Side-chain edits in a minibinder against a DUF1758 domain-containing protein

The starting design was a 65-residue minibinder of three helices, modelled with its first two lying against a largely helical surface of the DUF1758 domain-containing protein from Trichonephila clavata. Every structure and outcome below reflects how a prediction model saw the interface, and none was measured in a laboratory.

Target sequence, possibly a single domain of the protein: MAIKLNYKKTELIRLAEEMGLEIPAEAKVIQLKNLIESSNLHRDDIDFVRELMSNIQEEKRDEIELQKLKLSQFEKELELINAKKGLADISQVFETKESSSLTNNLECLI

Starting design: SEILEILAQLEIYLKELIRRYGGNGSPEARQSIIRLMSAIRNAQTPDEGRAALRFAREVLRTLQQ

Backbone model:
């Protein structure tokens, strides 16, 4: 059961650490793959090794998705602030319950 | 949010369990770690997150015996 060639060196290092393996100083990708594949844990409980790697890769993917979500929320907050400025500019002419509701929603977001 | 804070705590427990028992633990310990990973992955509400926290603490207590 071979480790895929597309794994990053940092992921292989973390996997080996989580497996409790001693990592040689300045280990190359090839050495890391051989270390992992020759281990007792890889031989005796491959499903656990696969779950560890899946968890490592999911954490990176989740971090990227969280950053995308934060950017989207920031962009929506800017759009709402700009809309509130537009409503404030004309609010002296109109007094409606809908304008009050919009202002409350903006206050919640800030 | 509350669920994000809970997930951060769960990550601390998971990393500690992996550090202590991942390479050096029993098959039972490794299975408990897998179950915790699944519980974290599936937790979508604060209540589900708190249940996973209780499980993580129980696993740690049990394995320390």
């Amino acid at each position: 059961m071979a480790i895929k060639l597309n794994y990053k060196k940092t992921e292989l290092i973390r996997l080996a650490e989580e497996m409790g393996l001693e990592i040689p100083a300045e280990a190359k990708v090839i050495q890391l793959k051989n270390l992992i594949e020759s281990s007792n844990l890889h031989r005796d409980d491959i499903d656990f090794v696969r779950e560890l790697m899946s968890n490592i890769q999911e954490e990176k993917r989740d971090e990227i998705e969280l950053q995308k979500l934060k950017l989207s929320q920031f962009e929506k907050e800017l759009e709402l602030i700009n809309a509130k400025k537009g409503l404030a500019d004309i609010s002296q002419v109109f007094e409606t319950k809908e304008s009050s509701s919009l202002t409350n929603n903006l206050e919640c977001l800030i | 949010s509350e669920i994000l804070e809970i997930l951060a705590q769960l990550e601390i427990y998971l990393k500690e369990l992996i550090r202590r028992y991942g390479g050096n633990g029993s098959p039972e310990a490794r299975q408990s770690i897998i179950r915790l990973m699944s519980a974290i992955r599936n937790a979508q509400t604060p209540d589900e997150g708190r249940a996973a926290l209780r499980f993580a603490r129980e696993v740690l207590r049990t394995l320390q015996q």

On the binder's second helix, Arg30 formed a salt bridge with target Asp45, and Arg41 did so with target Glu51 and Glu58. Between them, Ile33, Ile34 and Met37 covered a patch made of target Phe48, Glu51, Leu52 and Asn55. On the first helix, Ile18 rested against target Glu18 and Leu52, while Glu11 and Lys15 lay near like charges, target Glu59 and Arg14 respectively. Each candidate was made from the best design so far and compared with it.

The first candidate combined G23A, in a loop that grazed target Glu18, Met19 and Leu41, with S38H, at a second-helix serine that had no stable partner. The result was a large predicted gain, and both edits were kept. His38 formed a hydrogen bond to target Glu51, while Ala23 only brushed Met19 and Leu41. The new bond or a stiffer loop may have helped, but the two effects were not separated.

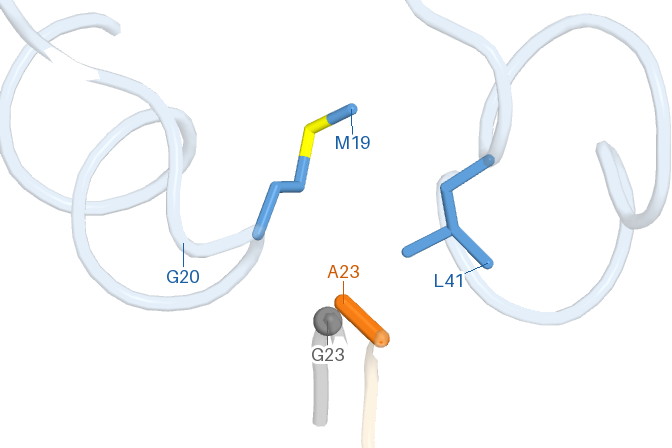
G23A, with the old residue in gray, the new one in orange and target Met19, Gly20 and Leu41 in blue. Dashes in these pictures mark polar contacts in a single prediction; the discussion ignores those that don't recur across predictions.

R41M replaced the second-helix arginine, which now lay against target Glu58. The calculation strongly disfavored this candidate, and the binder could not be placed reliably. Methionine is long and flexible but uncharged, which suggests that this acidic stretch of the target called for arginine's charge or hydrogen bonding.

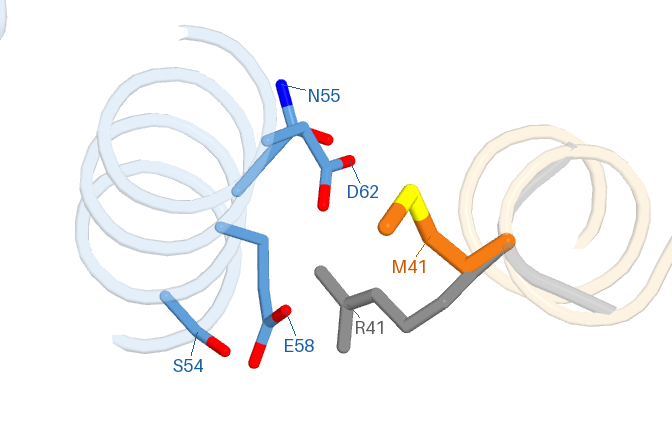
R41M laid onto the earlier pose, with target Ser54, Asn55, Glu58 and Asp62.

I34R altered a second-helix isoleucine in contact with target Phe48 and Glu51. It underperformed in silico. Arg34 retained both neighbors and added a salt bridge to Glu51, which apparently did not make up for losing a compact hydrophobic group beside the aromatic ring.

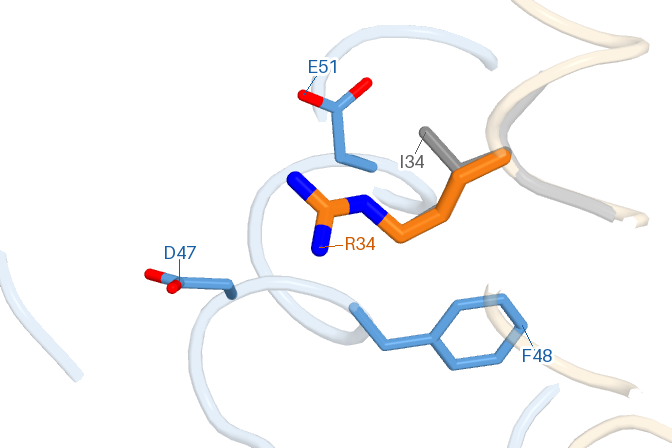
I34R beside target Asp47, Phe48 and Glu51.

In the first helix, L14Y enlarged a leucine that only skimmed target Asn55. The score was essentially unchanged, and the edit was not retained. Tyr14 leaned on target Glu18 and formed a hydrogen bond to it, but binder Ile18 lost its contact with target Leu52, so one change may have offset the other.

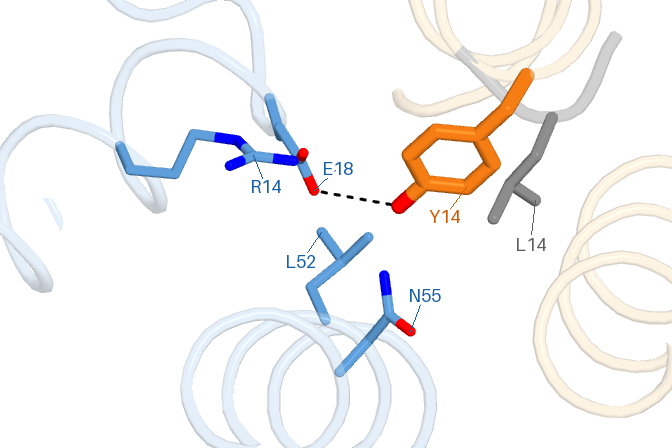
L14Y among target Arg14, Glu18, Leu52 and Asn55.

I33V removed one carbon from a second-helix side chain resting on target Phe48. This candidate was inferior by the score. Val33 still reached Phe48, and binder Leu4 gained a contact with target Leu69, so the contacts alone did not explain the loss. The shorter side chain may have covered the ring less fully.

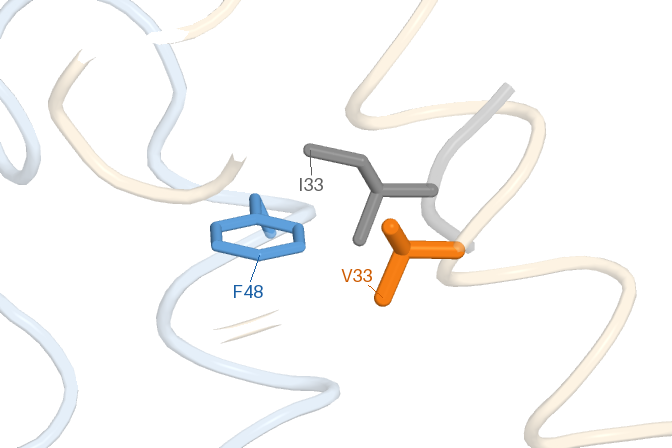
I33V next to target Phe48.

The next candidate paired L14M, at the leucine bordering target Asn55, with R41E, at the arginine lying along target Glu58. By the model it was far less likely to bind, and no dependable arrangement emerged. Repulsion between Glu41 and the target's glutamates is a plausible cause, consistent with R41M, although L14M was not tested alone.

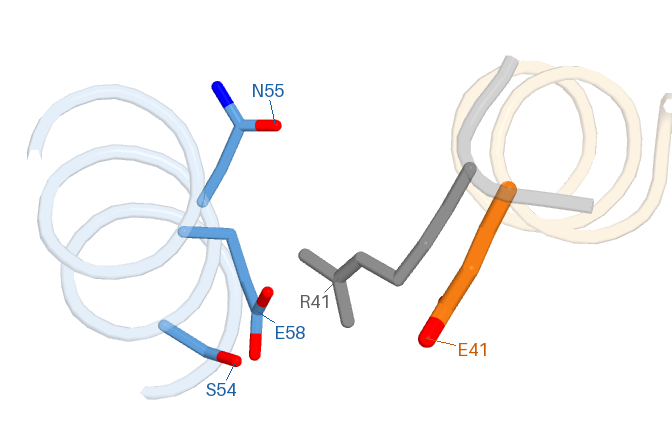
R41E superimposed on the earlier pose, with target Ser54, Asn55 and Glu58.

R30F and R41N changed two second-helix arginines together. Arg30 had contacted target Leu41 and Phe48 and paired with Asp45, while Arg41 had touched target Glu58. A large predicted loss followed, leaving the binder's position uncertain. Neither replacement can form a salt bridge, so the helix probably matched the acidic surface less well.

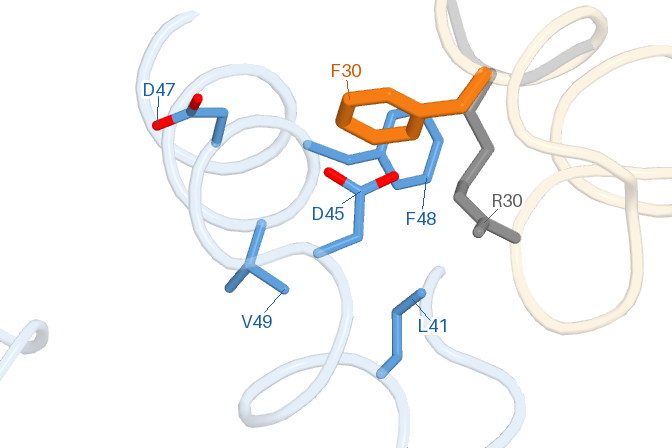
R30F laid onto the earlier pose, near target Leu41, Asp45 and Phe48.

I18S and M37G involved two binder residues that shared target Leu52, with Ile18 also touching target Glu18, and Met37 touching Glu51 and Asn55. The pair underperformed by a wide margin and yielded no trustworthy complex. Both edits removed nonpolar surface around Leu52, and glycine may also have destabilized the second helix.

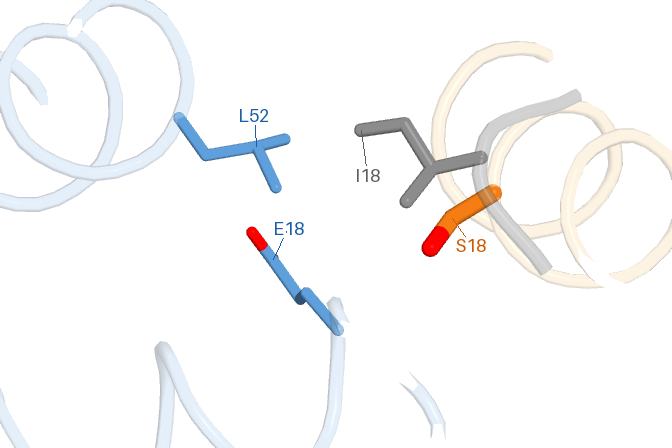
I18S overlaid on the earlier pose, with target Glu18 and Leu52.

In the first helix, E11L replaced the glutamate near target Glu59, and I18R replaced the isoleucine against target Glu18 and Leu52. The candidate was far inferior by the score, and the model did not settle on a binding mode. Forcing a long, charged side chain against Leu52 may have been costly, but a contribution from Leu11 could not be excluded.

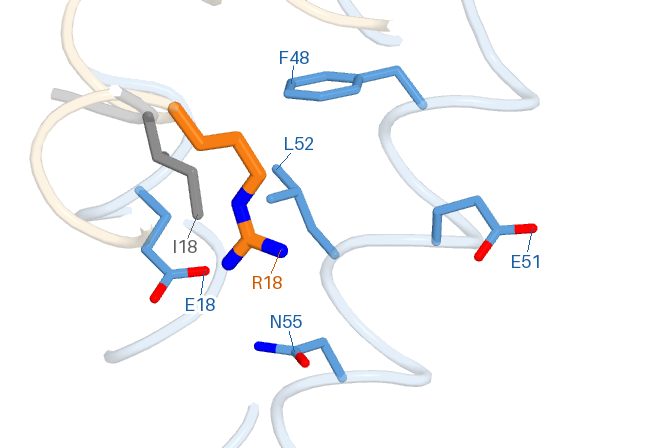
I18R laid onto the earlier pose, among target Glu18, Phe48, Glu51, Leu52 and Asn55.

G22M, at a loop glycine in slight contact with target Phe48, was combined with R41N, at the arginine beside target Glu58. The calculation heavily disfavored the combination and gave no reliable placement. Loss of the arginine could account for this, as with R41M, though the loop may also have depended on glycine's flexibility.

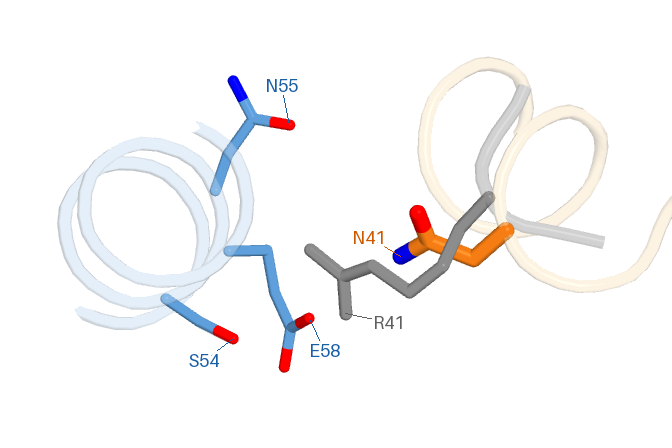
R41N superimposed on the earlier pose, with target Ser54, Asn55 and Glu58.

E11R reversed the charge of the first-helix glutamate that sat close to target Glu59. It outperformed the best design so far in silico and was carried forward. Arg11 lay along Glu59, formed a hydrogen bond to target Asn55 and made a salt bridge with target Asp62. Elsewhere, binder Lys15 paired with target Glu59, Arg41 regained its bridge to target Glu51, and Ala23 settled against target Met19. Turning repulsion into attraction probably seated the binder more closely.

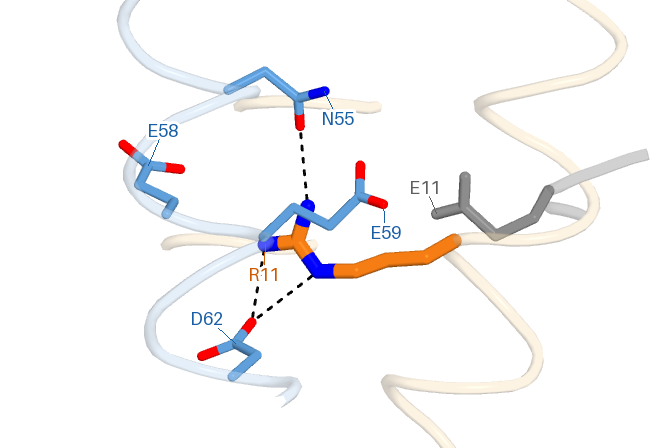
E11R with target Asn55, Glu58, Glu59 and Asp62.

E5A, in the first helix, and F55E, in the third, changed residues with no persistent target contact. There was neither a predicted gain nor a loss, and the edits were set aside. The replacements did not engage the target either, as expected for positions outside the interface.

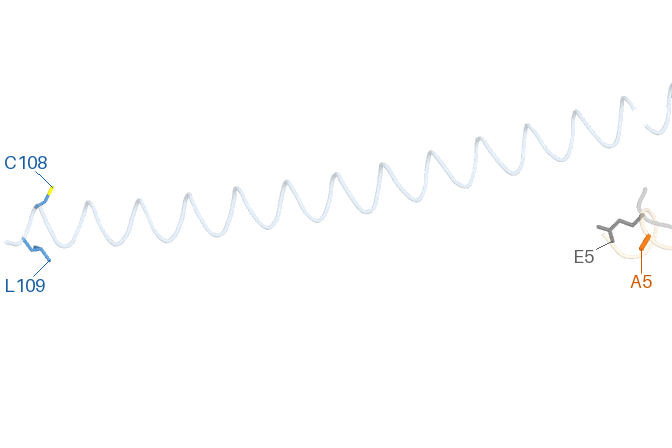
E5A with target Cys108 and Leu109.

K15R and H38S were tried together. Binder Lys15 had bridged to target Glu59 while lying near target Arg14, and His38 had rested on target Glu51 and formed a hydrogen bond to it. The candidate was about level by the score and was not adopted. Arg15 reproduced the lysine's contacts, whereas Ser38 made no lasting ones, suggesting that the histidine's bond was dispensable in this background.

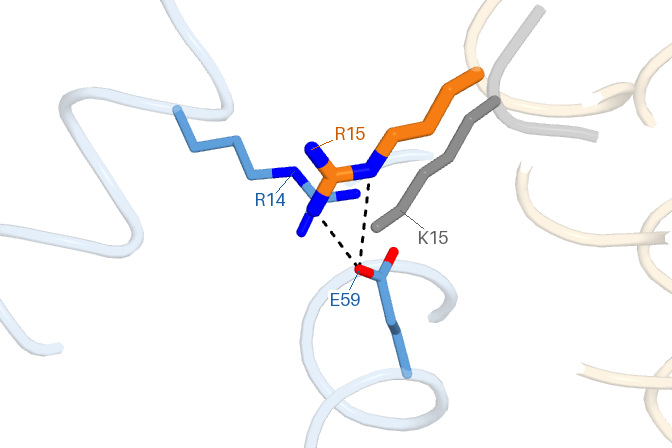
K15R beside target Arg14 and Glu59.

R30E replaced the arginine that met target Leu41, Asp45 and Phe48, and R41L replaced the one now bridging target Glu51 and Glu58. The model judged binding much less likely and could not position the binder with any certainty. Glu30 would be expected to repel Asp45, and leucine cannot pair with either glutamate, so both edits may have contributed.

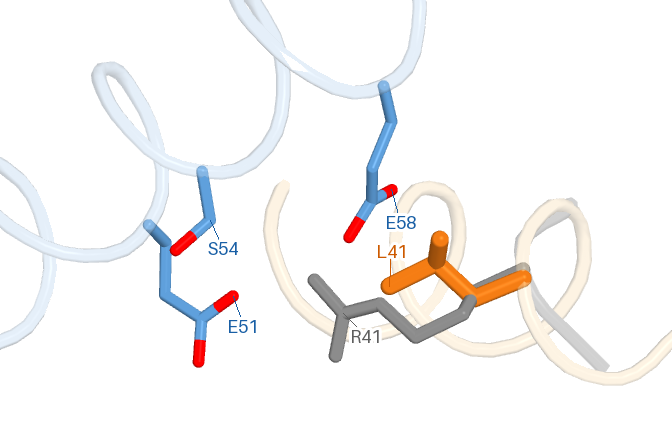
R41L overlaid on the earlier pose, with target Glu51, Ser54 and Glu58.

K15R was then made alone, at the lysine near target Arg14 and Glu59. The calculation was indifferent to it, and lysine stayed. Arg15 had the same salt bridge and the same like-charged neighbor, so either positive side chain appeared adequate. This also made it unlikely that K15R had masked a cost of H38S earlier.

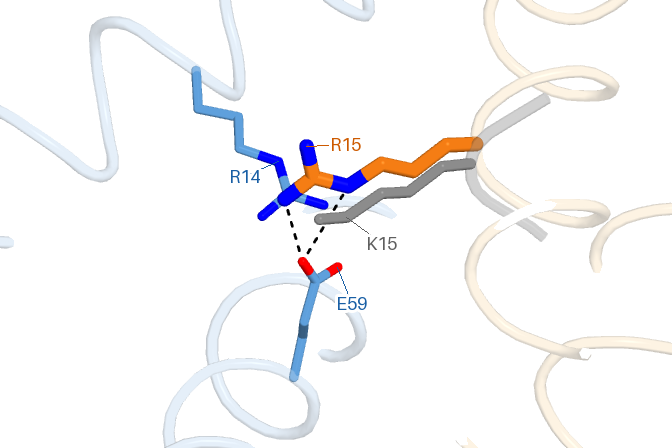
K15R as a single edit, with target Arg14 and Glu59.

H38R exchanged the second-helix histidine that was hydrogen-bonded to target Glu51. It performed comparably in silico and was not kept. Arg38 formed a salt bridge with Glu51, binder Met37 gained contact with target Phe48, and Arg30 lost its packing against target Asp45. Because binder Arg41 already paired with Glu51, another positive charge may have had little to add.

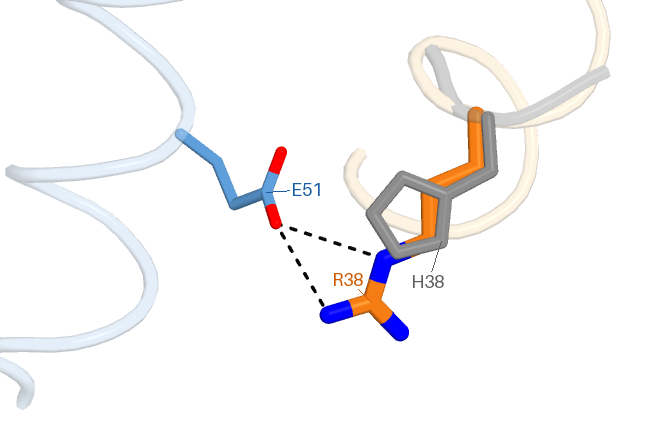
H38R next to target Glu51.

E5A, at a position with no regular target partner, was next combined with I18F, at the isoleucine touching target Glu18 and Leu52. The predicted loss was large. Ala5 remained uninvolved, and Phe18 kept both neighbors and reached target Phe48, but binder Ala23 lost its packing against target Met19. Since E5A had appeared in a neutral candidate, the likelier cause was the bulky ring, which may have propped the nearby loop away from the target.

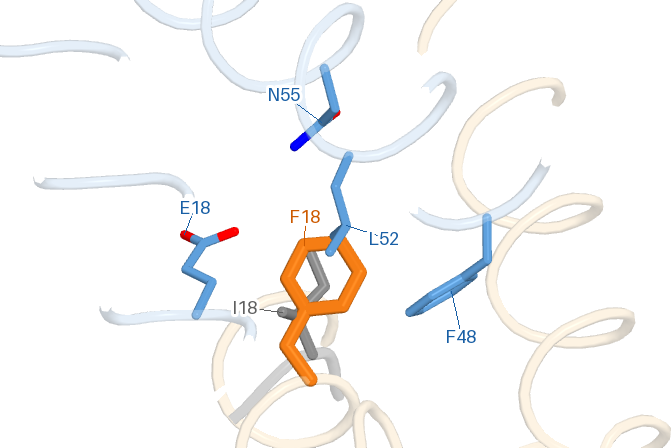
I18F among target Glu18, Phe48, Leu52 and Asn55.

L10A shortened a first-helix leucine with no sustained target contact, and K15R again replaced the lysine near target Arg14 and Glu59. The calculation favored this candidate, and both edits were kept. Ala10 did not engage the target, and Arg15 preserved the bridge to Glu59. As K15R alone had been neutral, the gain pointed to L10A, by itself or together with Arg15. The contacts did not explain it, although the binder's own helices may have fitted together differently.

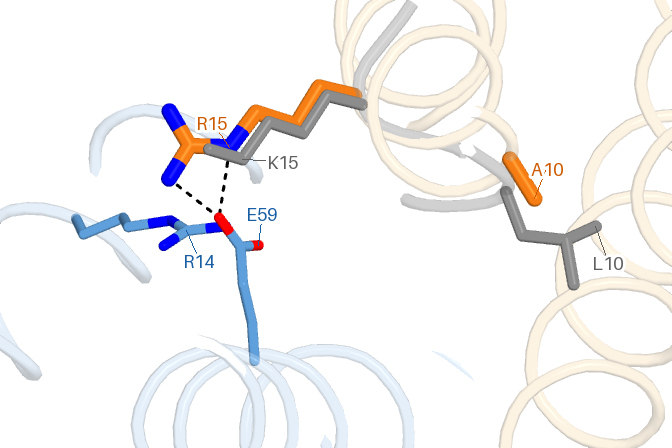
K15R and L10A, with target Arg14 and Glu59.

R30A replaced the arginine that lay against target Leu41 and Phe48 and bridged to Asp45, while M37Y replaced the methionine against target Glu51, Leu52 and Asn55. The candidate was markedly inferior by the score. The binder shifted along the target, with Ala30 now meeting target Leu69 and Gln73, and Tyr37 meeting Asp62, Glu63 and Leu66. Losing an anchor while adding bulk at the center may have made the original site unfavorable.

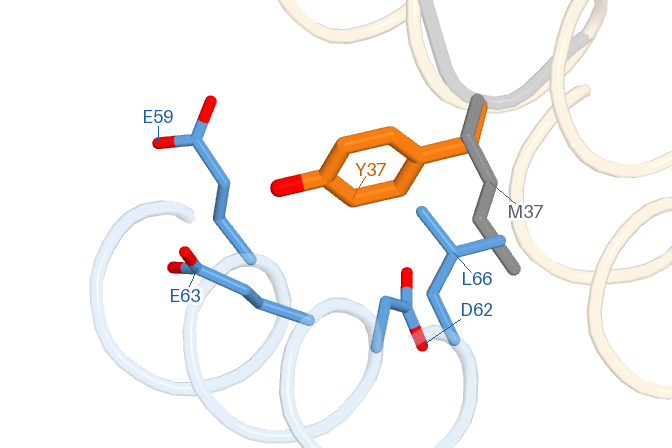
M37Y with the old binder laid onto the new pose, near target Glu59, Asp62, Glu63 and Leu66.

The best design overall carried L10A, E11R, K15R, G23A and S38H. It was far superior to the starting design by the score, and its interface was predicted with confidence.

Final design: SEILEILAQARIYLRELIRRYGANGSPEARQSIIRLMHAIRNAQTPDEGRAALRFAREVLRTLQQ

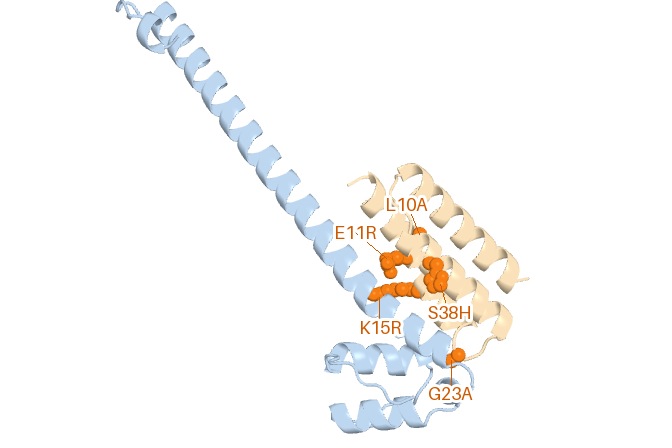
The final complex, with the target in pale blue, the binder in pale orange and side chains that differ from the start as orange spheres.

Taken together, the predictions favored a binder that covered target Phe48 and Leu52 with medium-sized hydrophobic side chains and met the surrounding acids with positive ones. Binder Ile18, Ile33, Ile34 and Met37 formed the hydrophobic center, with Ala23 against target Met19 at one edge and Leu4 against target Glu65, Leu66 and Leu69 at the other. Around the center, binder Arg30 paired with target Asp45, Arg41 with Glu51 and Glu58, Arg11 with Asp62, and Arg15 with Glu59. Single edits supported arginine at positions 11 and 41 and isoleucine at 33 and 34, whereas the case for Ile18, Arg30 and Met37 rested on paired edits. Position 15 accepted lysine or arginine, position 38 tolerated histidine, arginine or serine once Arg11 was present, and alanine was favored at position 10 alongside Arg15.

The predictions argued against removing Arg30 or Arg41, leaving an acid at position 11, and making the hydrophobic center smaller, charged or aromatic. An extra contact was not enough on its own: a new salt bridge at position 34, a hydrogen bond at 14 and wider packing at 18 all came without a predicted gain.